# A minibinder for a Wolbachia RatA family toxin

The binder covers a stretch of β-sheet and a neighboring helical edge on a type II toxin-antitoxin system RatA family toxin from Wolbachia. This surface mixes aromatic and aliphatic side chains with charged ones, and the 71-residue binder lays two helices across it.

Target sequence: MLYRYKEETIFLCSLSNVFQVVIDIEKYPDFIPWCKAAYIKKNHGKMVVDLLAAFYGIKGSYTSEVTFLSPGKGNESWIKAISLSGVFKCLYNEWRFIFIDKNKTVVKFYIEFEFKSRLLSSLLDSVCKYAQREIIGAFKDRIENFSDSKLS

Starting binder: QNFELEYEGKRRTAKEINILLFRKAKAYKQQPGSSEEDYDRMLDFLIELKETKDKEEFKKIAEEFEKVLNQ

The two are predicted to dock like this:
């Protein structure tokens, strides 16, 4: 069963800082409850990351290819991820960051995925929606702390 | 997890060790003849390590990970 989730919200942080928090994938275990480990395997042209997730006694490892448009002169940046291997039959994740002003950024989040295992799909069906909402909250909390660090 | 310990001849933070061990588990998985059961056990240790706040318990769990990896 294919799962889809989208959310649009405003982060009270600069576009550059929001982008930096989202792209800093090896820090995810510090603030995303289901993320137990993450590391960047390759960063030549395309970023390749390995992730370990665990949620309610269920675990899964996967590898993602990450591409992005870094902050620059334009009003928009983005980060995109697809699964290369692991528990997902398919995964597409997209973050869009749209400039409002130096202290406000529109963040558009989209994810769609399907597990390879029908057992995993059945076990996680209702939990996946809750988990994705918690992700956006975790990033908002992290971004406020990141902004405080930069100001000191 | 703000502690450090000696690991593989270098003083490392718990976070650095978690990353190193995950890399080792993934490398193990890519080898021909790797055991799915042993890989799954290594992932369980990684999940446990992430939640471990006690330095001595952390060290013991990392040692159990290494036993599985090297056997």
């Amino acid at each position: 069963m294919l799962y889809r989730y989208k959310e649009e919200t405003i982060f009270l942080c600069s576009l550059s800082n929001v982008f930096q928090v989202v792209i800093d994938i090896e820090k995810y275990p510090d603030f995303i409850p289901w993320c137990k480990a993450a590391y960047i395997k390759k960063n030549h042209g395309k970023m390749v990351v390995d992730l370990l997730a665990a949620f309610y006694g269920i675990k899964g490892s996967y590898t993602s290819e990450v591409t992005f448009l870094s902050p620059g002169k334009g009003n928009e940046s983005w980060i995109k991820a697809i699964s290369l291997s692991g528990v997902f039959k398919c995964l597409y994740n997209e973050w869009r960051f749209i400039f409002i002003d130096k202290n406000k950024t529109v963040v558009k989040f989209y994810i769609e995925f399907e597990f390879k295992s029908r057992l995993l799909s059945s076990l996680l069906d209702s939990v996946c929606k809750y988990a994705q909402r918690e992700i956006i909250g975790a990033f908002k909390d992290r971004i406020e702390n990141f902004s405080d660090s930069k100001l000191s | 997890q703000n502690f450090e310990l000696e690991y593989e001849g270098k003083r490392r933070t718990a976070k650095e060790i978690n990353i190193l061990l995950f890399r080792k588990a993934k490398a193990y998985k890519q080898q021909p003849g790797s055991s799915e059961e042993d890989y799954d056990r290594m992932l369980d240790f990684l999940i446990e390590l992430k939640e471990t706040k006690d330095k001595e318990e952390f060290k013991k769990i990392a040692e159990e990970f290494e036993k599985v990896l090297n056997q």

All structures and outcomes here come from comparing computed models, and none is measured.

At the start, the binder's first helix sets F22 against target A37, Y39, D50, L51 and L52, while binder K15 pairs with target D30. The second helix runs past target L52, K59 and K36. Every mutation is in the binder and is made on the running best.

## K26F + L43S

Should K26F + L43S be considered a downgrade from the starting design? Yes, a large predicted downgrade.

Binder K26 hydrogen-bonds to target S61, whereas phenylalanine only rests against S61 and D50. Binder S43 still reaches target L52 and adds a hydrogen bond to K59, but offers far less nonpolar surface than leucine. Either loss could be responsible.

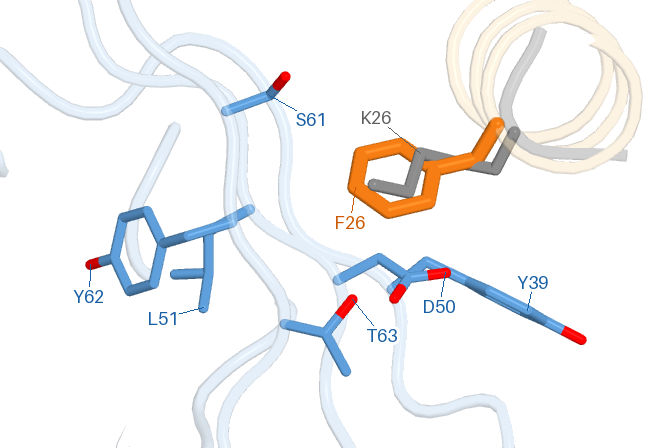
K26F near target D50 and S61, with the old side chain gray, the new one orange and target residues blue. Only one of the repeated predictions is pictured each time, with dashes for its possible hydrogen bonds; the discussion ignores those that don't recur across predictions.

## R23E + D40S

Would R23E + D40S bind more weakly than the running best, or more strongly? More strongly, the model predicts.

Binder residue 23 leaves target Y39 and forms a salt bridge with K41, despite sitting near the acidic D50. Binder S40 replaces a salt bridge to target K59 with a hydrogen bond. Elsewhere, binder N18 gains a hydrogen bond to target Y39, and binder K15 switches from target D30 to E26. The credit cannot be divided, and both mutations carry forward in the new running best.

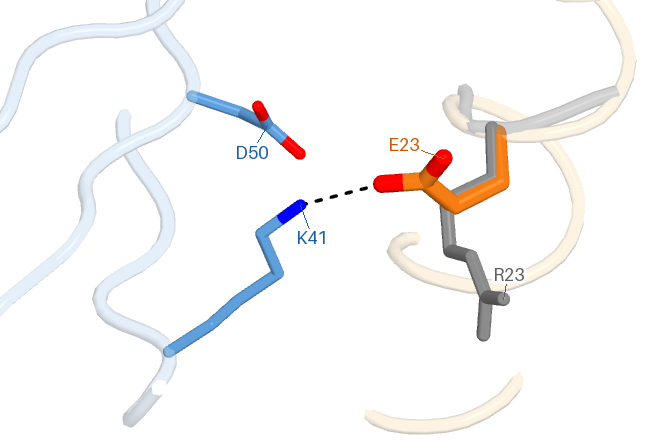
R23E beside target K41 and D50, with the old binder laid onto the new pose.

## D44S + K50R

Is D44S + K50R a stronger binder? No, it is predicted to bind about as well, so the running best stays.

Binder residue 44 trades its salt bridge with target K59 for a hydrogen bond. Binder K50 lies on target A37 and Y39, while arginine touches P29 and A37 and pairs with D30. One salt bridge may offset the other.

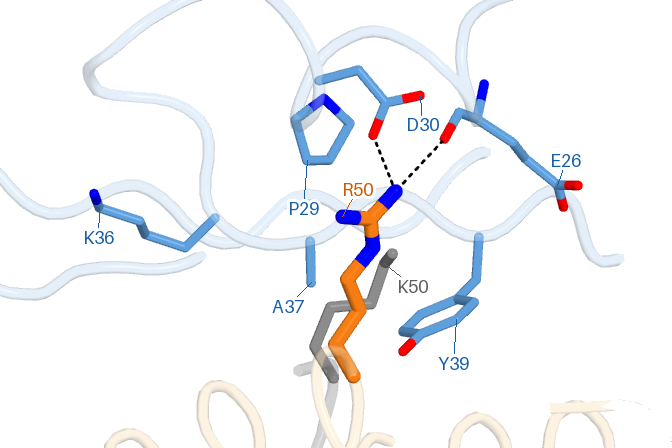
K50R among target P29, D30, A37 and Y39.

## S40E + K50Q

How does S40E + K50Q look for binding? Poor: predicted binding deteriorates sharply.

Glutamate might seem a natural partner for target K59, yet binder E40 merely leans on it, losing serine's hydrogen bond without forming a salt bridge. Binder Q50 hydrogen-bonds to target Y39 but carries no charge, and binder L46 loses target L52. The second helix may be seated less well.

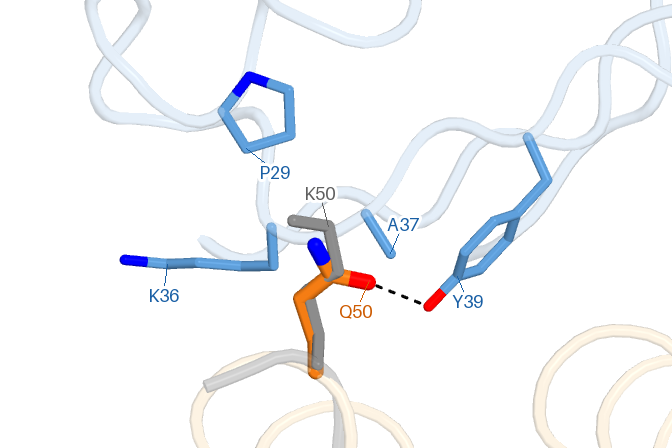
K50Q beside target A37 and Y39.

## I19R + E23K + K50R

What would you anticipate from I19R + E23K + K50R? A steep decline in predicted binding.

Binder R19 and R50 form salt bridges with target E26 and D30. However, binder K23 gives up target K41 and finds no steady partner, binder N18 loses target Y39, and binder L46 loses target L52. The new charge pairs apparently cannot repay those losses.

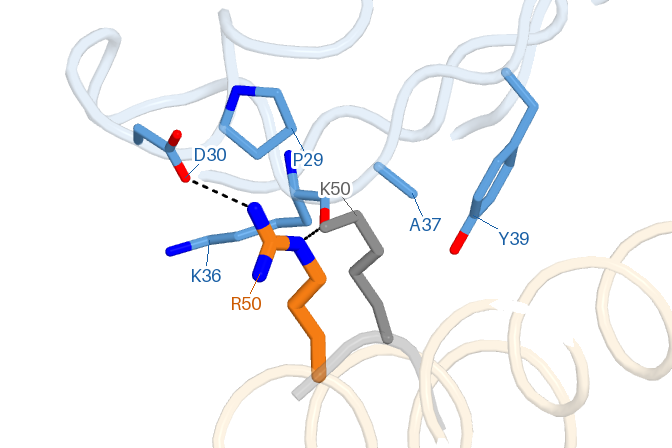
K50R near target P29, D30 and K36.

## F22Y + K26S + I47L

Does F22Y + K26S + I47L make the association less stable? Yes, far less in the model, which finds no reliable placement for the binder.

In the running best, binder F22 sits among target Y39, D50, L51, L52 and S61, where an added hydroxyl may fit badly. Serine is probably too short for binder K26's bonds to target D50 and T63, and I47L reshapes the contact with target K36 and L52.

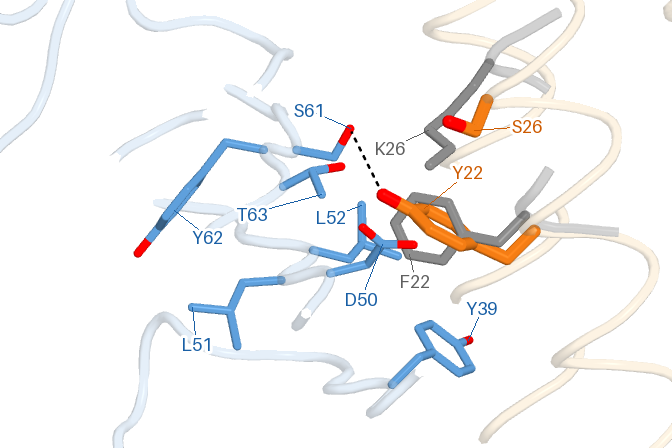
F22Y and K26S near target Y39, D50, L52 and T63.

## N18A + I19L + S40A

Should N18A + I19L + S40A count as a downgrade? Yes, a severe one by prediction.

Binder A18 and L19 both still touch target Y39, but N18's hydrogen bond to it is gone. Binder A40 cannot hydrogen-bond to target K59 and only grazes it. The lost polar contacts are plausible causes, though neither is tested alone.

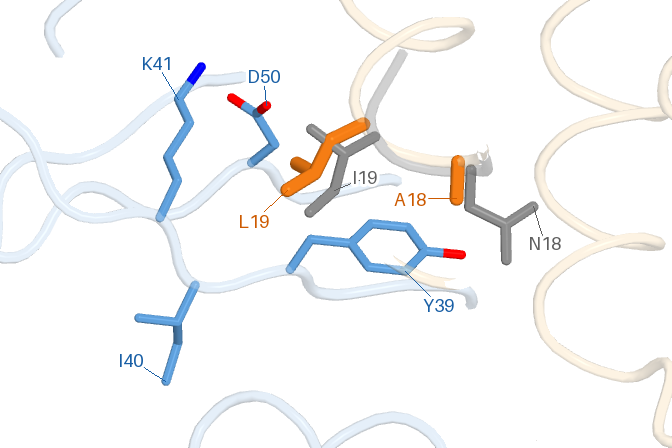
I19L and N18A beside target Y39 and K41.

## I19F + L43A

Would I19F + L43A bind more weakly or more strongly? Much more weakly, most likely, and its modelled position is uncertain.

A rigid ring may crowd the spot where binder I19 meets target Y39 and K41. Alanine removes most of the side chain that binder L43 lays against target K59.

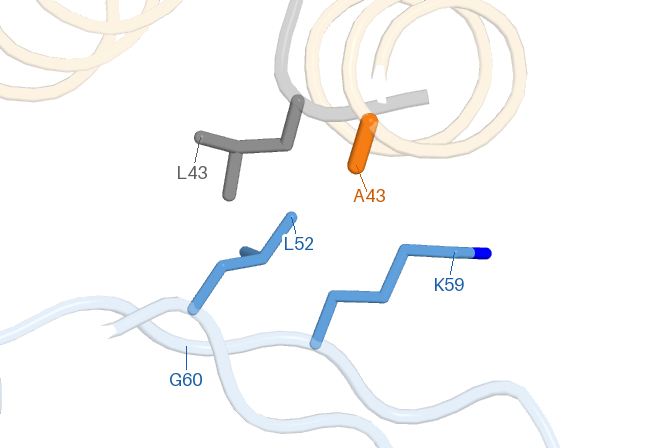
L43A near target L52 and K59.

## F22V + S40A

Is F22V + S40A a stronger binder? No, it is predicted to be far weaker, with no dependable docking.

Valine is hydrophobic but probably too small to span target Y39 and L52 as binder F22 does. S40A also removes the hydroxyl that bonds to target K59.

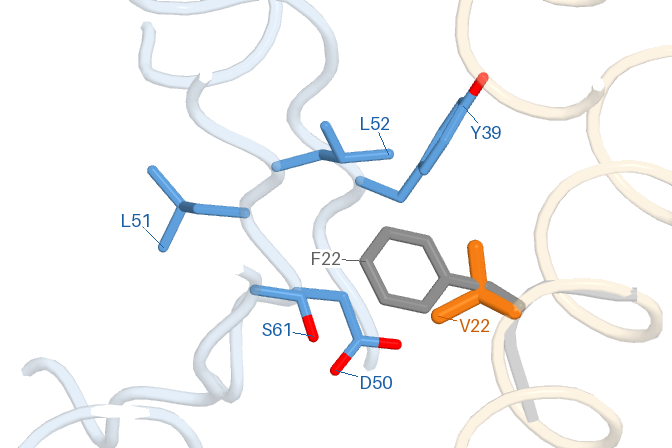
F22V near target Y39 and L52, with the variant laid onto the earlier design's pose.

## F22K + I47F + K50V

How does F22K + I47F + K50V look for binding? Very poor in the prediction, which cannot place the complex convincingly.

The binder gets a charge in F22's largely nonpolar seat, a bulky ring beside target K36 and L52, and a shorter side chain facing target A37 and Y39. Any of these could spoil the fit.

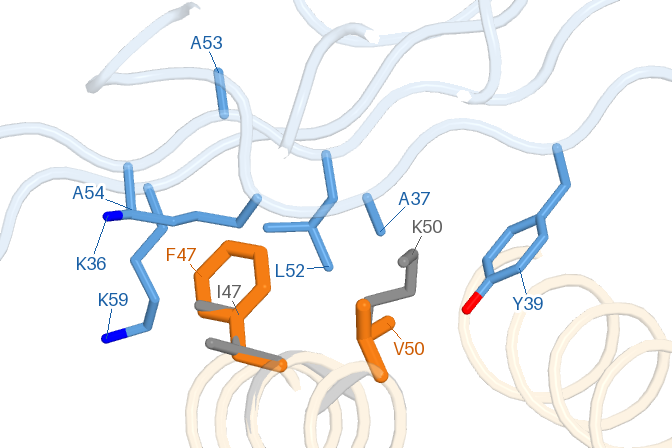
I47F and K50V near target K36, A37 and L52, with the variant laid onto the earlier design's pose.

## K15E + N18M + F22L

If you tried K15E + N18M + F22L, what would you expect? A large predicted decline, with no trustworthy bound structure.

Binder K15 pairs with target E26, so reversing its charge likely brings repulsion. Methionine gives up binder N18's hydrogen bond to target Y39, and leucine lacks F22's flat face.

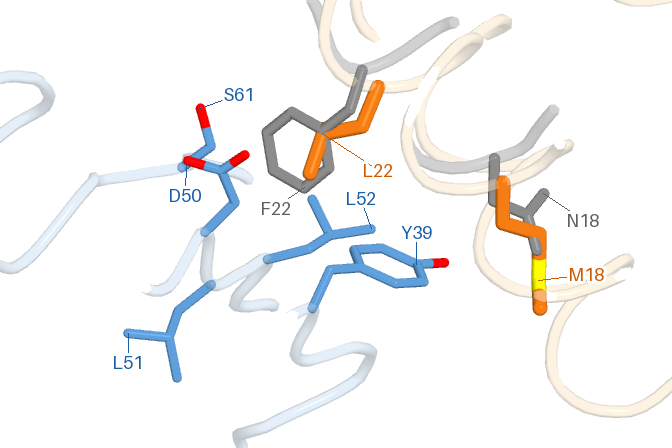
F22L and N18M near target Y39 and L52.

## A14P + I19R + K50Q

Does A14P + I19R + K50Q destabilize the association? Yes, the modelled association is much less stable.

Binder residue 14 has no steady target contact before or after, but proline may distort the first helix. Binder R19 keeps target Y39 and loses K41, while binder Q50 trades packing for a hydrogen bond to target Y39. Binder N18 and K26 also lose hydrogen bonds to target Y39 and T63, respectively.

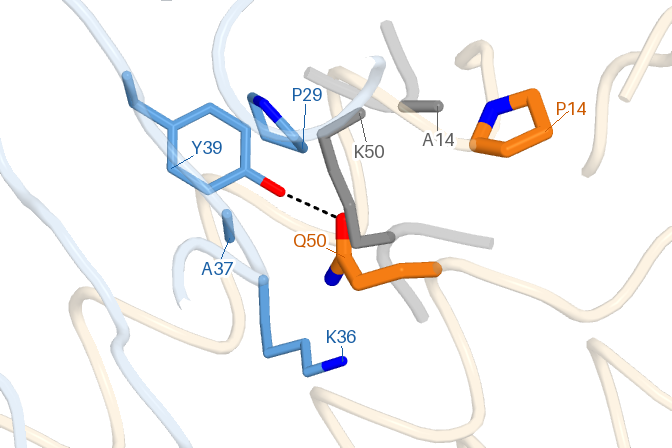
K50Q and A14P, shown with target A37 and Y39.

## N18A + E23K + L49A

Is N18A + E23K + L49A a downgrade? No, it is predicted to be essentially a lateral move, and the running best is kept.

Binder A18 leaves target Y39, but binder K23 settles onto that ring in place of E23's salt bridge with target K41. Binder K15 returns to target D30, and binder residue 49 stays off the interface. Neither N18's hydrogen bond nor E23's salt bridge therefore seems essential.

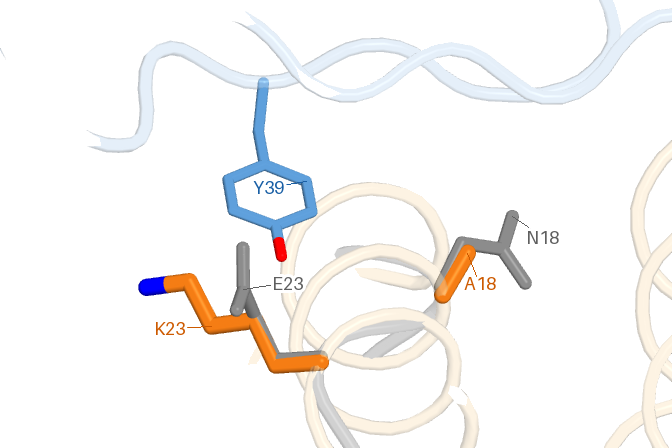
E23K and N18A beside target Y39, with the old binder laid onto the new pose.

## K15H + I19Q + K26Y

Would K15H + I19Q + K26Y bind more weakly or more strongly? Far more weakly, according to the model.

Binder H15 touches target Y39 instead of pairing with E26, and binder Q19 keeps only target Y39. Binder Y26 abandons target D50 and T63 for S85, while binder E23 loses target K41. As with phenylalanine earlier, a ring at position 26 may be too bulky.

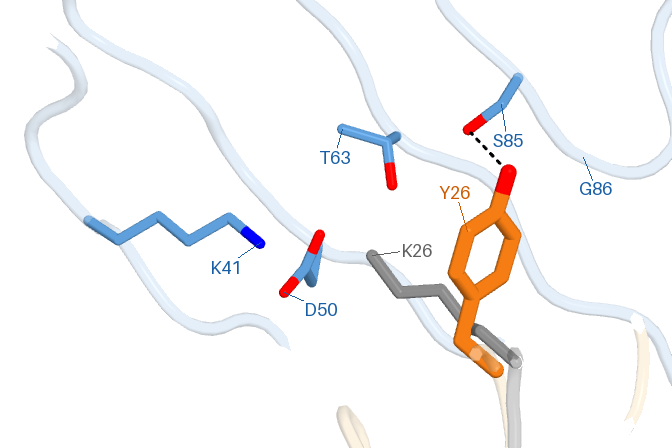
K26Y among target D50, T63 and S85.

## E23K + K26M + I47V

Is E23K + K26M + I47V a stronger binder? Yes, it is predicted to be stronger.

Binder K26 pairs with target D50 but sits near the like-charged K41. Methionine removes both interactions and lies against target Y39 and D50, while binder K23 also rests on that tyrosine. Binder V47 touches target K36 and A54 instead of K36 and L52. Binder K15 regains target D30, and binder K50 hydrogen-bonds to the backbone of target P29.

Flexible chains around the target's tyrosine may explain the gain, although no mutation is isolated. All three carry forward in the new running best.

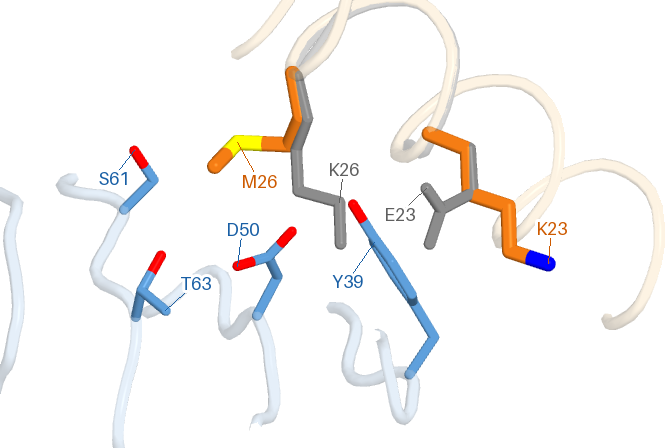
K26M and E23K near target Y39 and D50, with the old binder laid onto the new pose.

## K15E + M26L + V47T

How does K15E + M26L + V47T look for binding? Poor: predicted binding falls steeply, and the docking is unresolved.

Binder E15 would put an acid where K15 pairs with target D30. Branched leucine may not follow binder M26's path along target Y39, and threonine adds a hydroxyl to the nonpolar contact with target A54.

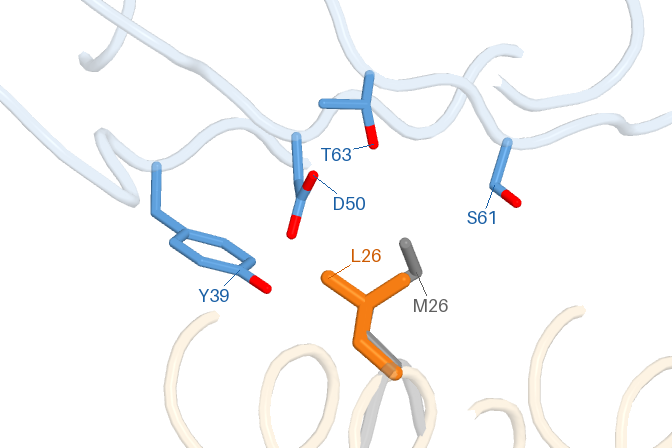
M26L near target Y39 and D50, with the variant laid onto the earlier design's pose.

## F22H + L43M + D44E

What would you anticipate from F22H + L43M + D44E? A major predicted decline, with no credible binding arrangement.

Histidine keeps a ring at binder position 22, but a smaller, more polar one. The other mutations preserve their chemistry while changing how binder residue 43 meets target L52 and how 44 reaches target K59. Individually mild changes may add up.

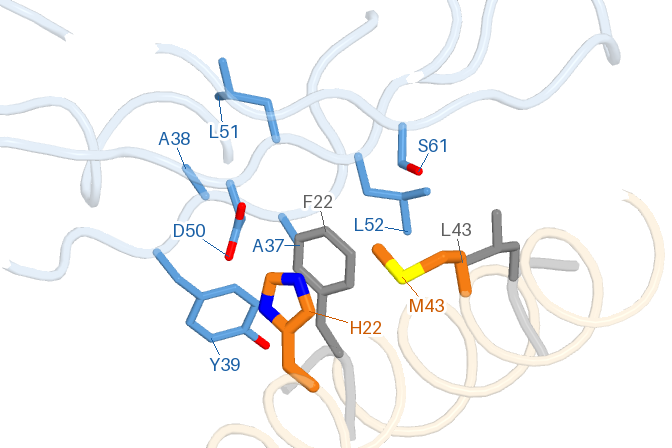
F22H and L43M near target Y39 and L52.

## D44F + K50F

Does D44F + K50F make the association less stable? Yes, much less by prediction, and the binder's position is left in doubt.

Phenylalanine can form neither binder D44's salt bridge with target K59 nor K50's hydrogen bond to the target P29 backbone. Extra hydrophobic bulk seems a poor substitute at these polar sites.

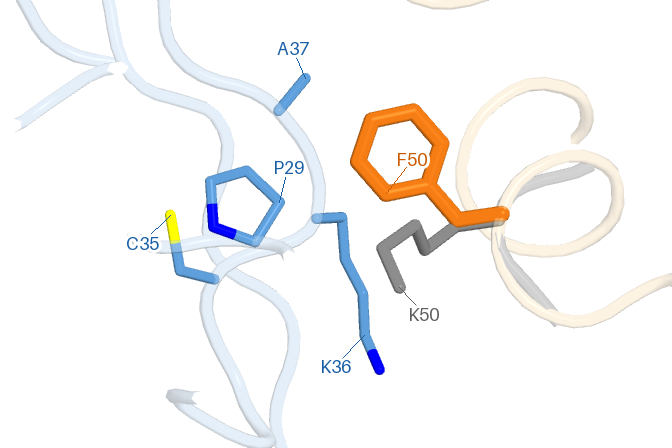
K50F near target P29 and K36, with the variant laid onto the earlier design's pose.

## What this target wants from a binder

The best design overall comes from E23K + K26M + I47V and differs from the start by R23K + K26M + D40S + I47V. Its interface is modelled with confidence, and it is predicted to bind far better than the starting design.

Final binder: QNFELEYEGKRRTAKEINILLFKKAMAYKQQPGSSEEDYSRMLDFLVELKETKDKEEFKKIAEEFEKVLNQ

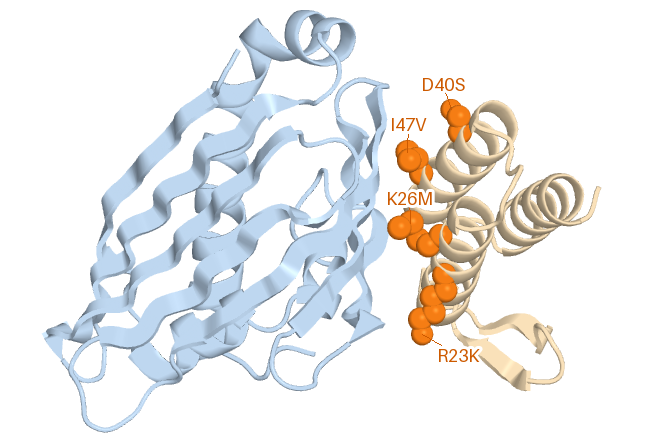
The final complex, with the target pale blue, the binder pale orange and side chains that differ from the start as orange spheres.

On the binder's first helix, the predictions favor phenylalanine at 22, set between target Y39 and L52. Every variant replacing it fares far worse, though each carries other mutations too. They also favor long, flexible side chains at 23 and 26 against target Y39, and lysine at 15 facing target E26 or D30.

On the second helix, they favor leucines at 43 and 46 over target L52, a compact nonpolar residue at 47, and polar partners for target K59 at 40 and 44. Position 50 suits a long basic side chain near target P29. Binder Y39 and E51 keep their bonds to target S61 and K36, but neither is varied.

The predictions argue against an acid at binder position 15, rings at 26, shrinking L43, and nonpolar replacements at 40, 44 or 50. Added salt bridges do not reliably help, and preserving the packing around target Y39 and L52 appears to matter more.